# Design review: a nanobody against an Acidobacteriota copper-binding protein

The starting design is a 126-residue nanobody that rests its CDR3 against the strands of a copper-binding protein from an Acidobacteriota bacterium, while CDR1 and CDR2 meet the proline-rich N-terminus. The target sequence may be one domain of that protein.

Target: MGPPGYPPPVMNQPYPATGIVVLINRQEGWIEINHDEIKGLMPAMQMEFWVKDKALLDNAKAGDRVDFTIIETPKGEYLTELRRATSNSPSP

Starting design: QVQLQESGGGLVQAGGSLRLSCAASGGTFFFRTMAWFRQAPGKAREFAAGISTYYGITDYEDSVKGRFTISRDNAKNTMYLQMNSLKPEDTAVYYCAASPSWFGLDFDVEGKYKYWGKGTQVTVSS

This is the structural model for those sequences.
Amino acid sequence: MGPPGYPPPVMNQPYPATGIVVLINRQEGWIEINHDEIKGLMPAMQMEFWVKDKALLDNAKAGDRVDFTIIETPKGEYLTELRRATSNSPSP
Amino acid sequence: QVQLQESGGGLVQAGGSLRLSCAASGGTFFFRTMAWFRQAPGKAREFAAGISTYYGITDYEDSVKGRFTISRDNAKNTMYLQMNSLKPEDTAVYYCAASPSWFGLDFDVEGKYKYWGKGTQVTVSS
Repeated sequence: MGPPGYPPPVMNQPYPATGIVVLINRQEGWIEINHDEIKGLMPAMQMEFWVKDKALLDNAKAGDRVDFTIIETPKGEYLTELRRATSNSPSP
Repeated sequence: QVQLQESGGGLVQAGGSLRLSCAASGGTFFFRTMAWFRQAPGKAREFAAGISTYYGITDYEDSVKGRFTISRDNAKNTMYLQMNSLKPEDTAVYYCAASPSWFGLDFDVEGKYKYWGKGTQVTVSS
């Protein structure tokens, strides 16, 4: 019963994603990203992602273009990988 | 600018029923978790019921379990709370809340909901 064009998530499958970091809250363990479409999961939008390992949030700052990975689990959605895209390349 | 608007509140006698609605407007909607919270005068806001839009998973605060039913109509972008067997202690402002995130069973964590309605008053007289 999700939005048109987006089936229910596949549990425990990593979903690669890209976007621009809006805000990071290391104390609470989340990062807000204005992300591009995540194929098979959700359209482009701005939302928060929680991490289990807060140290991941040290890899980026507000304004960075990032590549990241989310995983859908029965216990929640988590960001599991995060890295800055290189600044020398043209935007995709 | 996604906005949530509750409706359906009012005055009802104990034992009666009400159906609350929460409609979303003003942008792209992709809520994977939605919930109802309530706040009695002078008290902290508390979780009442939550629903996942994909899996039909629901959860309820113990004091409302068996009396309240949360549901969602994705075609109308509307969440509902059917409240039966109402008691005076159910008197509160009821807020709908929504998030694009999937929380598993952590429906009761207020800080995870990005979008909130302004609330609708429910008053249950004895």

Residues are numbered sequentially along each chain, not by an antibody scheme. Every structure here, and every verdict on whether binding rises, falls or holds, comes from computation rather than measurement.

In CDR1, the binder's F30 lies against target P3, M42, P43 and M45, and R32 forms salt bridges with target E72 and E77. Y54 in CDR2 covers target G2, P3 and P9, and framework N74 meets target M1.

In CDR3, P100 sits on target M45 and M47, S101 hydrogen-bonds to the backbone of target E48, and W102 lies along target G76 and E77, bonding to the T73 and E77 backbones. The binder's K112 leans on target W50, and K114 pairs with target E32 and bonds to the Q46 backbone.

Substitutions are always in the binder. Each mutant is built from and compared with the incumbent, the best design so far.

## Charged contacts and the proline-rich patch

R32K+K114L is predicted to be very harmful. The mutant cannot be placed reliably on the target, so only the old contacts are available to interpret. Lysine keeps the charge at 32 but lacks the broad guanidinium group that spans target E72 and E77, while leucine cannot form a salt bridge with target E32. Either change could be responsible.

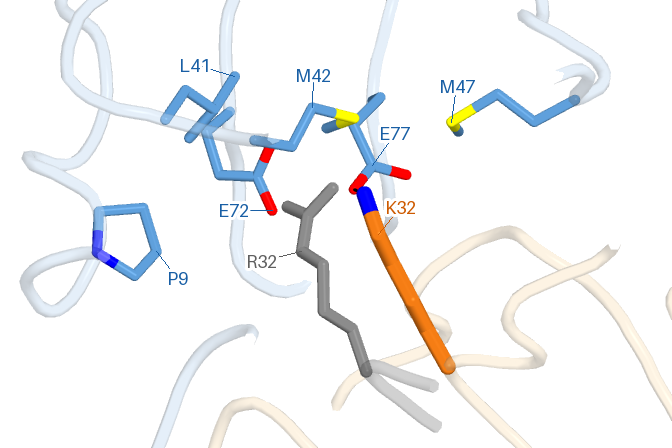
R32K near target E72 and E77, with the old side chain gray, the new one orange and target residues blue. Dashes in these pictures mark polar contacts in a single prediction; the text counts only contacts that most of the models share.

With F30L+S101D, computed binding goes down sharply, and no dependable pose emerges. Leucine offers less surface than phenylalanine to the target's prolines and methionines. Aspartate puts a negative charge where serine bonds to the backbone of target E48, itself an acidic residue, which may add to the damage.

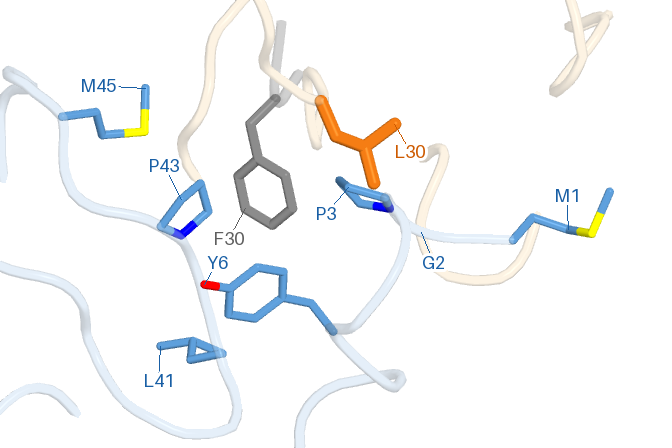
F30L, laid onto the earlier design's pose, near target P3, P43 and M45.

F103T+K114M underperforms in silico, and its placement is uncertain. The binder's F103 only grazes target K75 and G76, so it has little direct contact to lose. Methionine roughly preserves the reach of K114 but lacks the charge that pairs with target E32.

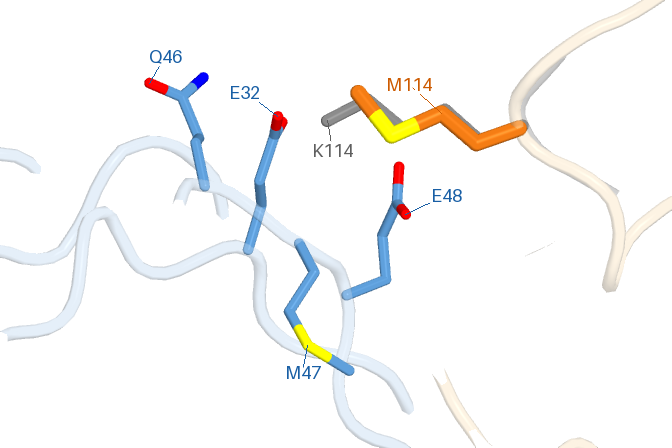
K114M, laid onto the earlier design's pose, near target E32 and Q46.

Y54K+W102G is predicted to be severely damaging, leaving no trustworthy model of the complex. The pair removes aromatic rings from separate patches, one over target G2, P3 and P9 and the other along target G76 and E77. Glycine can still make backbone hydrogen bonds, but it may leave CDR3 too flexible to hold them.

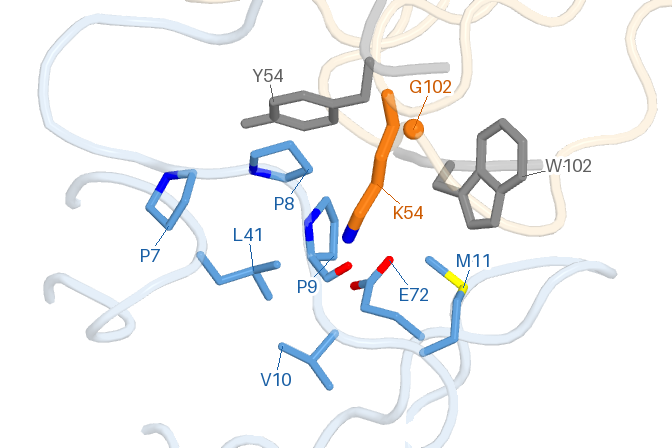
Y54K+W102G, laid onto the earlier design's pose, with target P8, P9 and E72.

## CDR3 between the target's W50 and K75

The modelled interface deteriorates badly with F103L+K114W, for which no binding mode is convincing. Leucine keeps position 103 hydrophobic but drops the ring. Tryptophan puts a bulky, neutral group where lysine reaches target E32 and Q46, plausibly a poor fit for that polar spot.

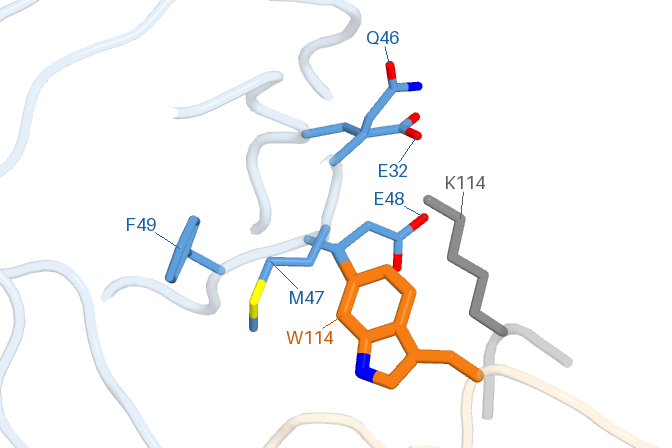
K114W beside target E32, Q46 and E48.

F103V+G104A falls far short of the incumbent in silico and does not settle into a clear pose. The binder's F103 and G104 only brush the target's P74–G76 turn, so lost contacts do not explain the result. A change in the shape of CDR3 is one possibility.

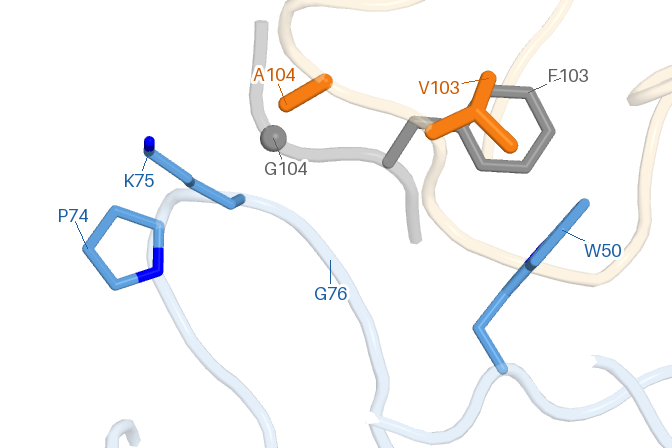
F103V+G104A near target W50, P74, K75 and G76.

W102Y+G111Y is predicted to be helpful and becomes the incumbent. Y102 gives up tryptophan's hydrogen bond to target T73 and its packing against E77, but keeps contact with G76 and the backbone bond to E77. Y111 lays a ring against target W50, which glycine hardly reaches. That added aromatic contact is a plausible source of the gain, though neither substitution is tested alone.

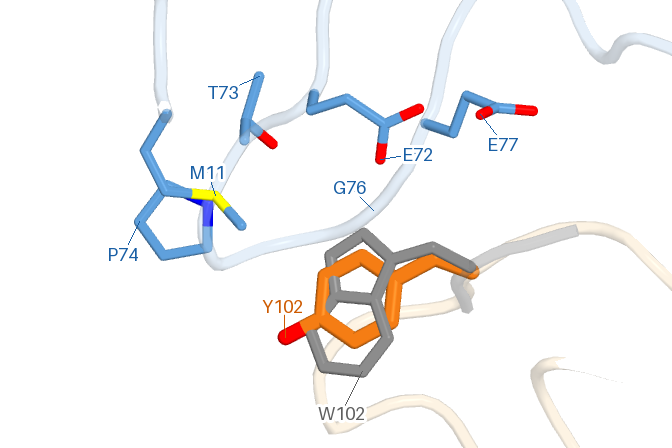
W102Y among target T73, G76 and E77.

Computed binding drops steeply with F103N+K112I, and the model cannot position the mutant with confidence. Asparagine replaces a ring that skims target W50, K75 and G76. Short, branched isoleucine may be unable to lie across target W50 as the long chain of K112 does.

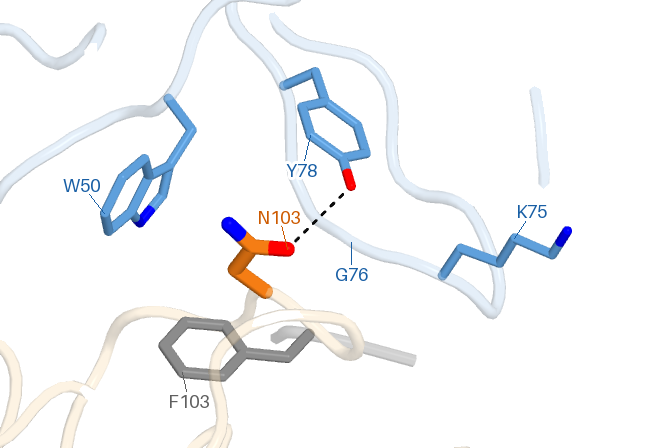
F103N near target W50, K75 and G76.

## The methionine surface and the E72–E77 hairpin

F29D+P100Y outperforms the incumbent in silico, and both substitutions are carried forward. The binder's F29 has only a glancing contact with target Q46, and D29 has no lasting contact at all. P100 by now rests on target M47 alone, whereas Y100 covers both M45 and M47. Methionines pack well against aromatic rings, which may explain a net gain even as the binder's Y54 loses target P8.

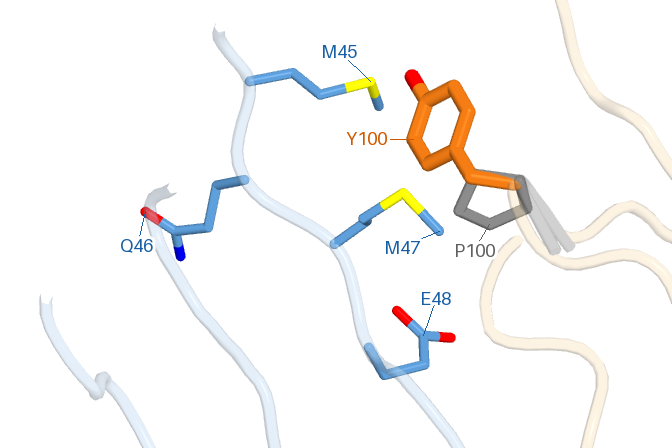
P100Y against target M45 and M47.

F103D+G104Q is predicted to be harmful. Q104 gains a backbone-to-backbone hydrogen bond with target K75, but D103 only skims K75 and G76 and forms no salt bridge with the lysine. Elsewhere, the binder's Y54 loses target P3. Every mutant that replaces F103 has fared worse, hinting that the ring supports the loop, although each carries a second substitution.

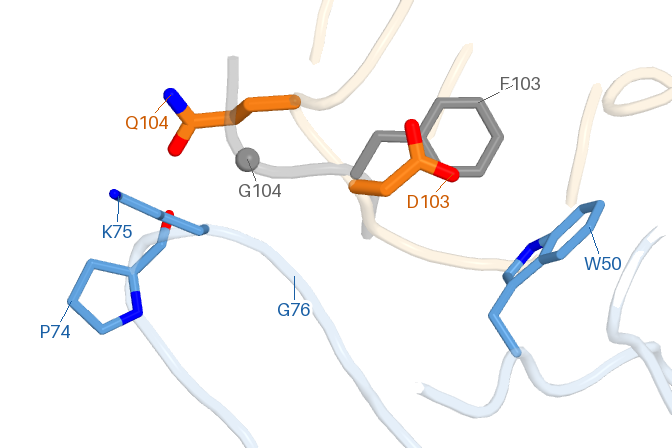
F103D+G104Q beside target P74, K75 and G76.

The modelled interface improves greatly with Y102V+G104R, the new incumbent. V102 keeps the backbone bond to target E77 and now nestles against that residue instead of G76. Where glycine makes little contact, R104 forms a salt bridge with target E72, hydrogen-bonds to the T73 backbone, and both lies along K75 and bonds to its backbone. The smaller valine may make room for the arginine, so the credit belongs to the pair.

The rest of the interface adjusts. The binder's R32 gives up target E72, Y54 trades target P3 for P8, and K114 loses a contact with target W50. The binder's F30 gains target P4, and its T53 bonds to the backbone of target M1.

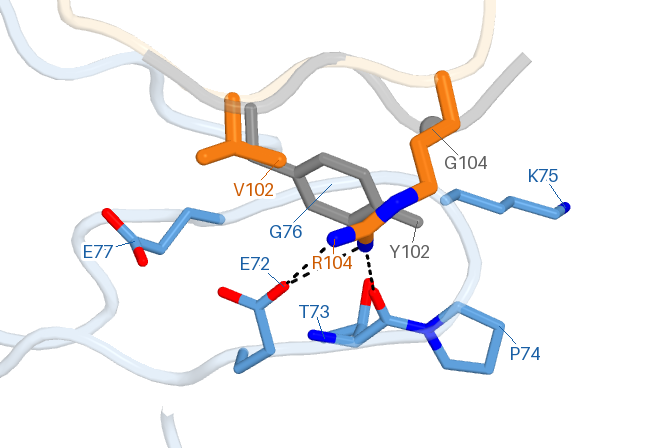
Y102V+G104R along target E72, T73, K75 and E77.

## The central strand and the N-terminus

D29Y+S101I is predicted to be highly damaging. Y29 finds new contacts with target P3, P43 and M45, and I101 presses against target M47, F49 and W50. However, isoleucine cannot make serine's hydrogen bonds to target W50 and the E48 backbone. The binder's T53 bond and N74 contact with target M1 also disappear, while its Y55 trades target M11 for a bond to the P9 backbone. The extra nonpolar contact apparently does not repay these losses.

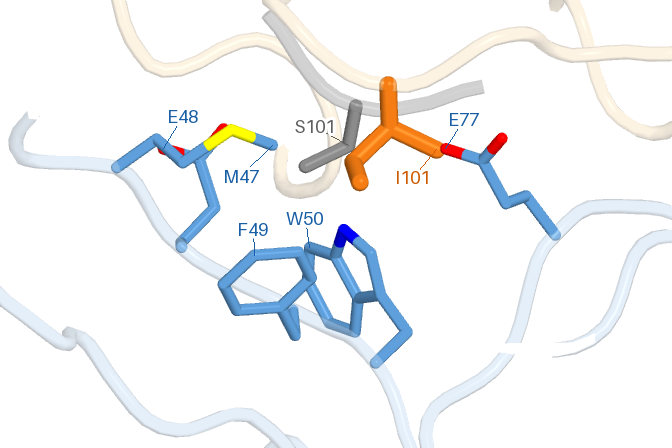
S101I beside target M47, E48, F49 and W50.

F30Y+F31V underperforms by a wide margin in silico. Y30 holds much the same patch as phenylalanine, exchanging target G2 for P43, and V31 loses a faint contact with target M1. The binder's T53 bond and N74 contact with M1 go too. R104 gains contact with target P74 and G76 but loses its backbone bond to K75. Modest changes in CDR1 thus seem to shift the fit of the other loops.

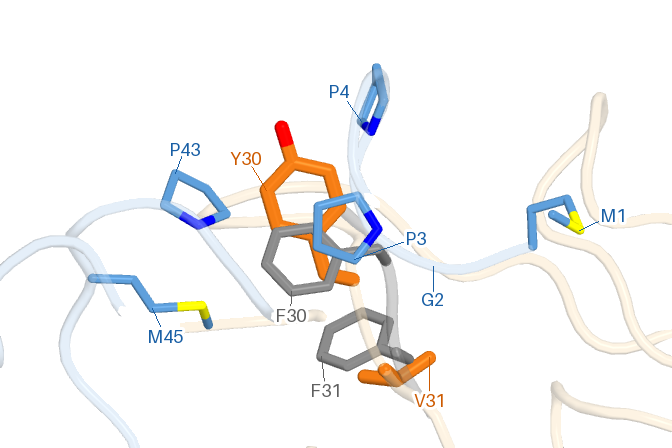
F30Y+F31V near target M1, G2, P3, P4 and P43.

With Y100P+L105N, computed binding goes down heavily and the pose becomes unreliable. Restoring proline removes the ring over target M45 and M47, and asparagine is a polar replacement for the leucine lying against target K75. Earlier incumbents bind in the model with P100, so the reversion alone may not explain so large a fall.

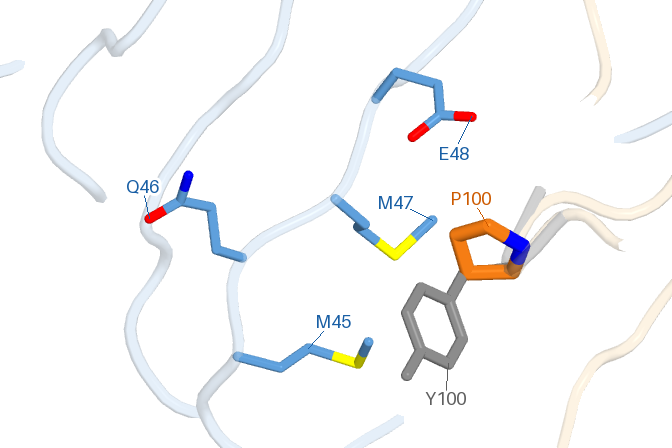
Y100P, laid onto the earlier design's pose, near target M45 and M47.

## Around the target's E77, P3 and E72

R32H+V102A is predicted to be strongly harmful, and no credible complex results. Both positions engage target E77. Histidine is shorter than arginine and mostly neutral, so it is unlikely to keep the salt bridge, while alanine offers less packing surface than valine.

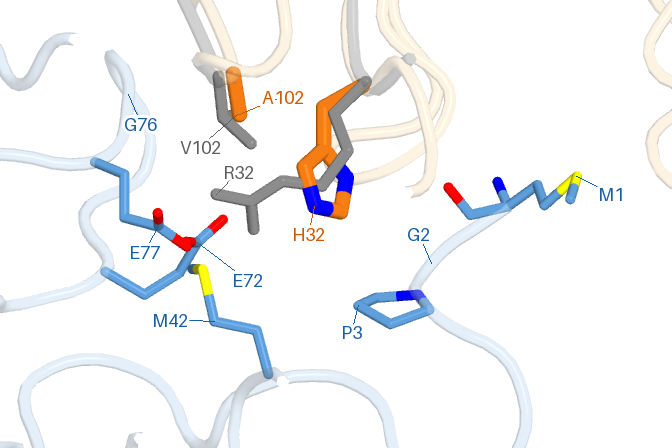
R32H+V102A, laid onto the earlier design's pose, near target E72, G76 and E77.

The modelled interface deteriorates drastically with T28N+F30E, which has no well-defined placement. The binder's T28 has no consistent target contact, whereas F30 covers target G2, P3, P4 and M45. Putting a carboxylate on that nonpolar patch is the likelier cause.

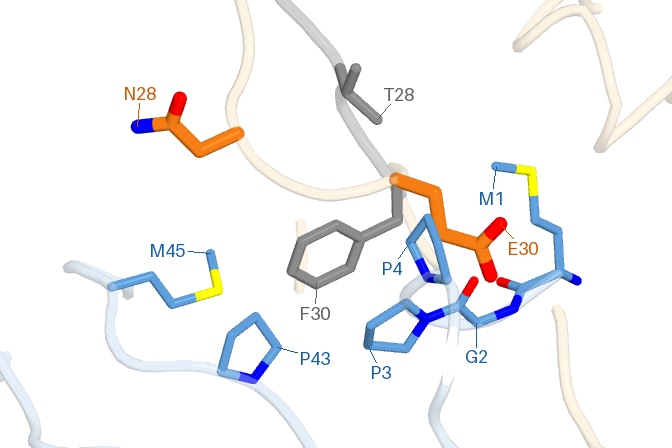
T28N+F30E, laid onto the earlier design's pose, near target P3, P4 and M45.

Y54F+R104Y performs far worse in silico. F54 keeps target G2, P8 and P9 and adds M1. Y104 lies on target P74, K75 and G76 and retains the backbone bond to K75, but loses the E72 salt bridge and the T73 hydrogen bond. The binder's F30 also loses target P4, and its T53 the bond to M1. As with Q104, a backbone bond to K75 appears insufficient without arginine's side-chain interactions.

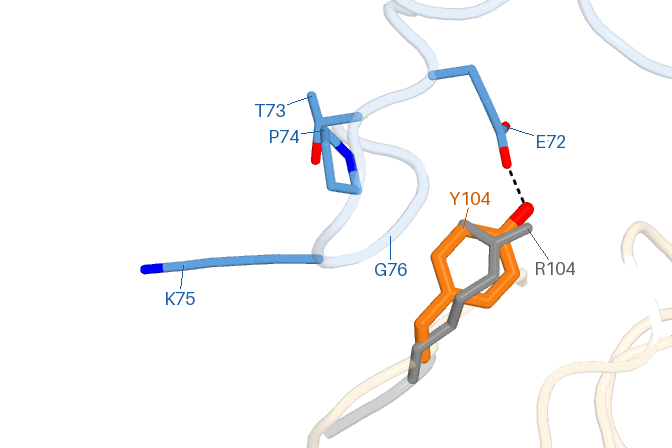
R104Y beside target E72, T73, P74 and K75.

## What this target wants from a binder

The best design carries F29D+P100Y+W102V+G104R+G111Y. It is predicted to bind far better than the starting design, with a confidently modelled interface.

Final design: QVQLQESGGGLVQAGGSLRLSCAASGGTDFFRTMAWFRQAPGKAREFAAGISTYYGITDYEDSVKGRFTISRDNAKNTMYLQMNSLKPEDTAVYYCAASYSVFRLDFDVEYKYKYWGKGTQVTVSS

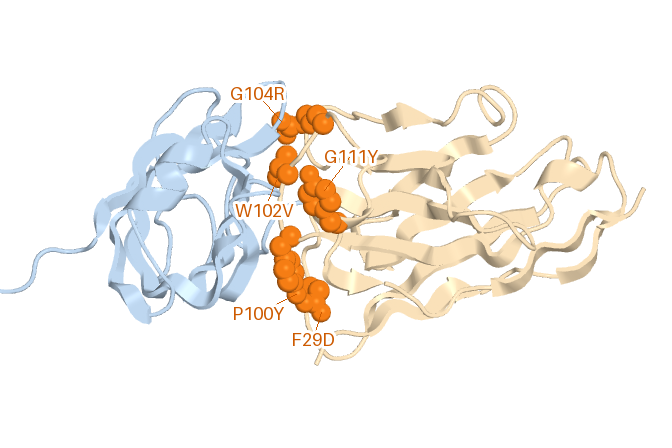
The final complex, with the target pale blue, the binder pale orange and side chains that differ from the start as orange spheres.

The predictions favor arginines facing the target's acidic hairpin, with the binder's R32 at E77 and R104 at E72. Backbone hydrogen bonds from binder positions 102 and 104 secure the same hairpin, and L105 rests on target K75. Position 102 accepts tryptophan, tyrosine or valine, with valine the only one modelled favorably beside R104; mutants with glycine or alanine there fare badly.

They also favor aromatic rings on the nonpolar surfaces. The binder's F30 and Y54 cover the N-terminal prolines, Y100 covers target M45 and M47, and Y111 joins K112 on target W50. Between these patches, small, polar S101 supplies hydrogen bonds to target W50 and the E48 backbone.

The predictions argue against putting an acid at binder position 30 or 101, replacing either arginine, or trading polar bonds for hydrophobic bulk. F103 and K114 are also best kept, although F103 makes little contact and K114 ends up resting against target E48 without its original salt bridge. Because every mutant carries a pair of substitutions, these preferences for individual positions remain inferences.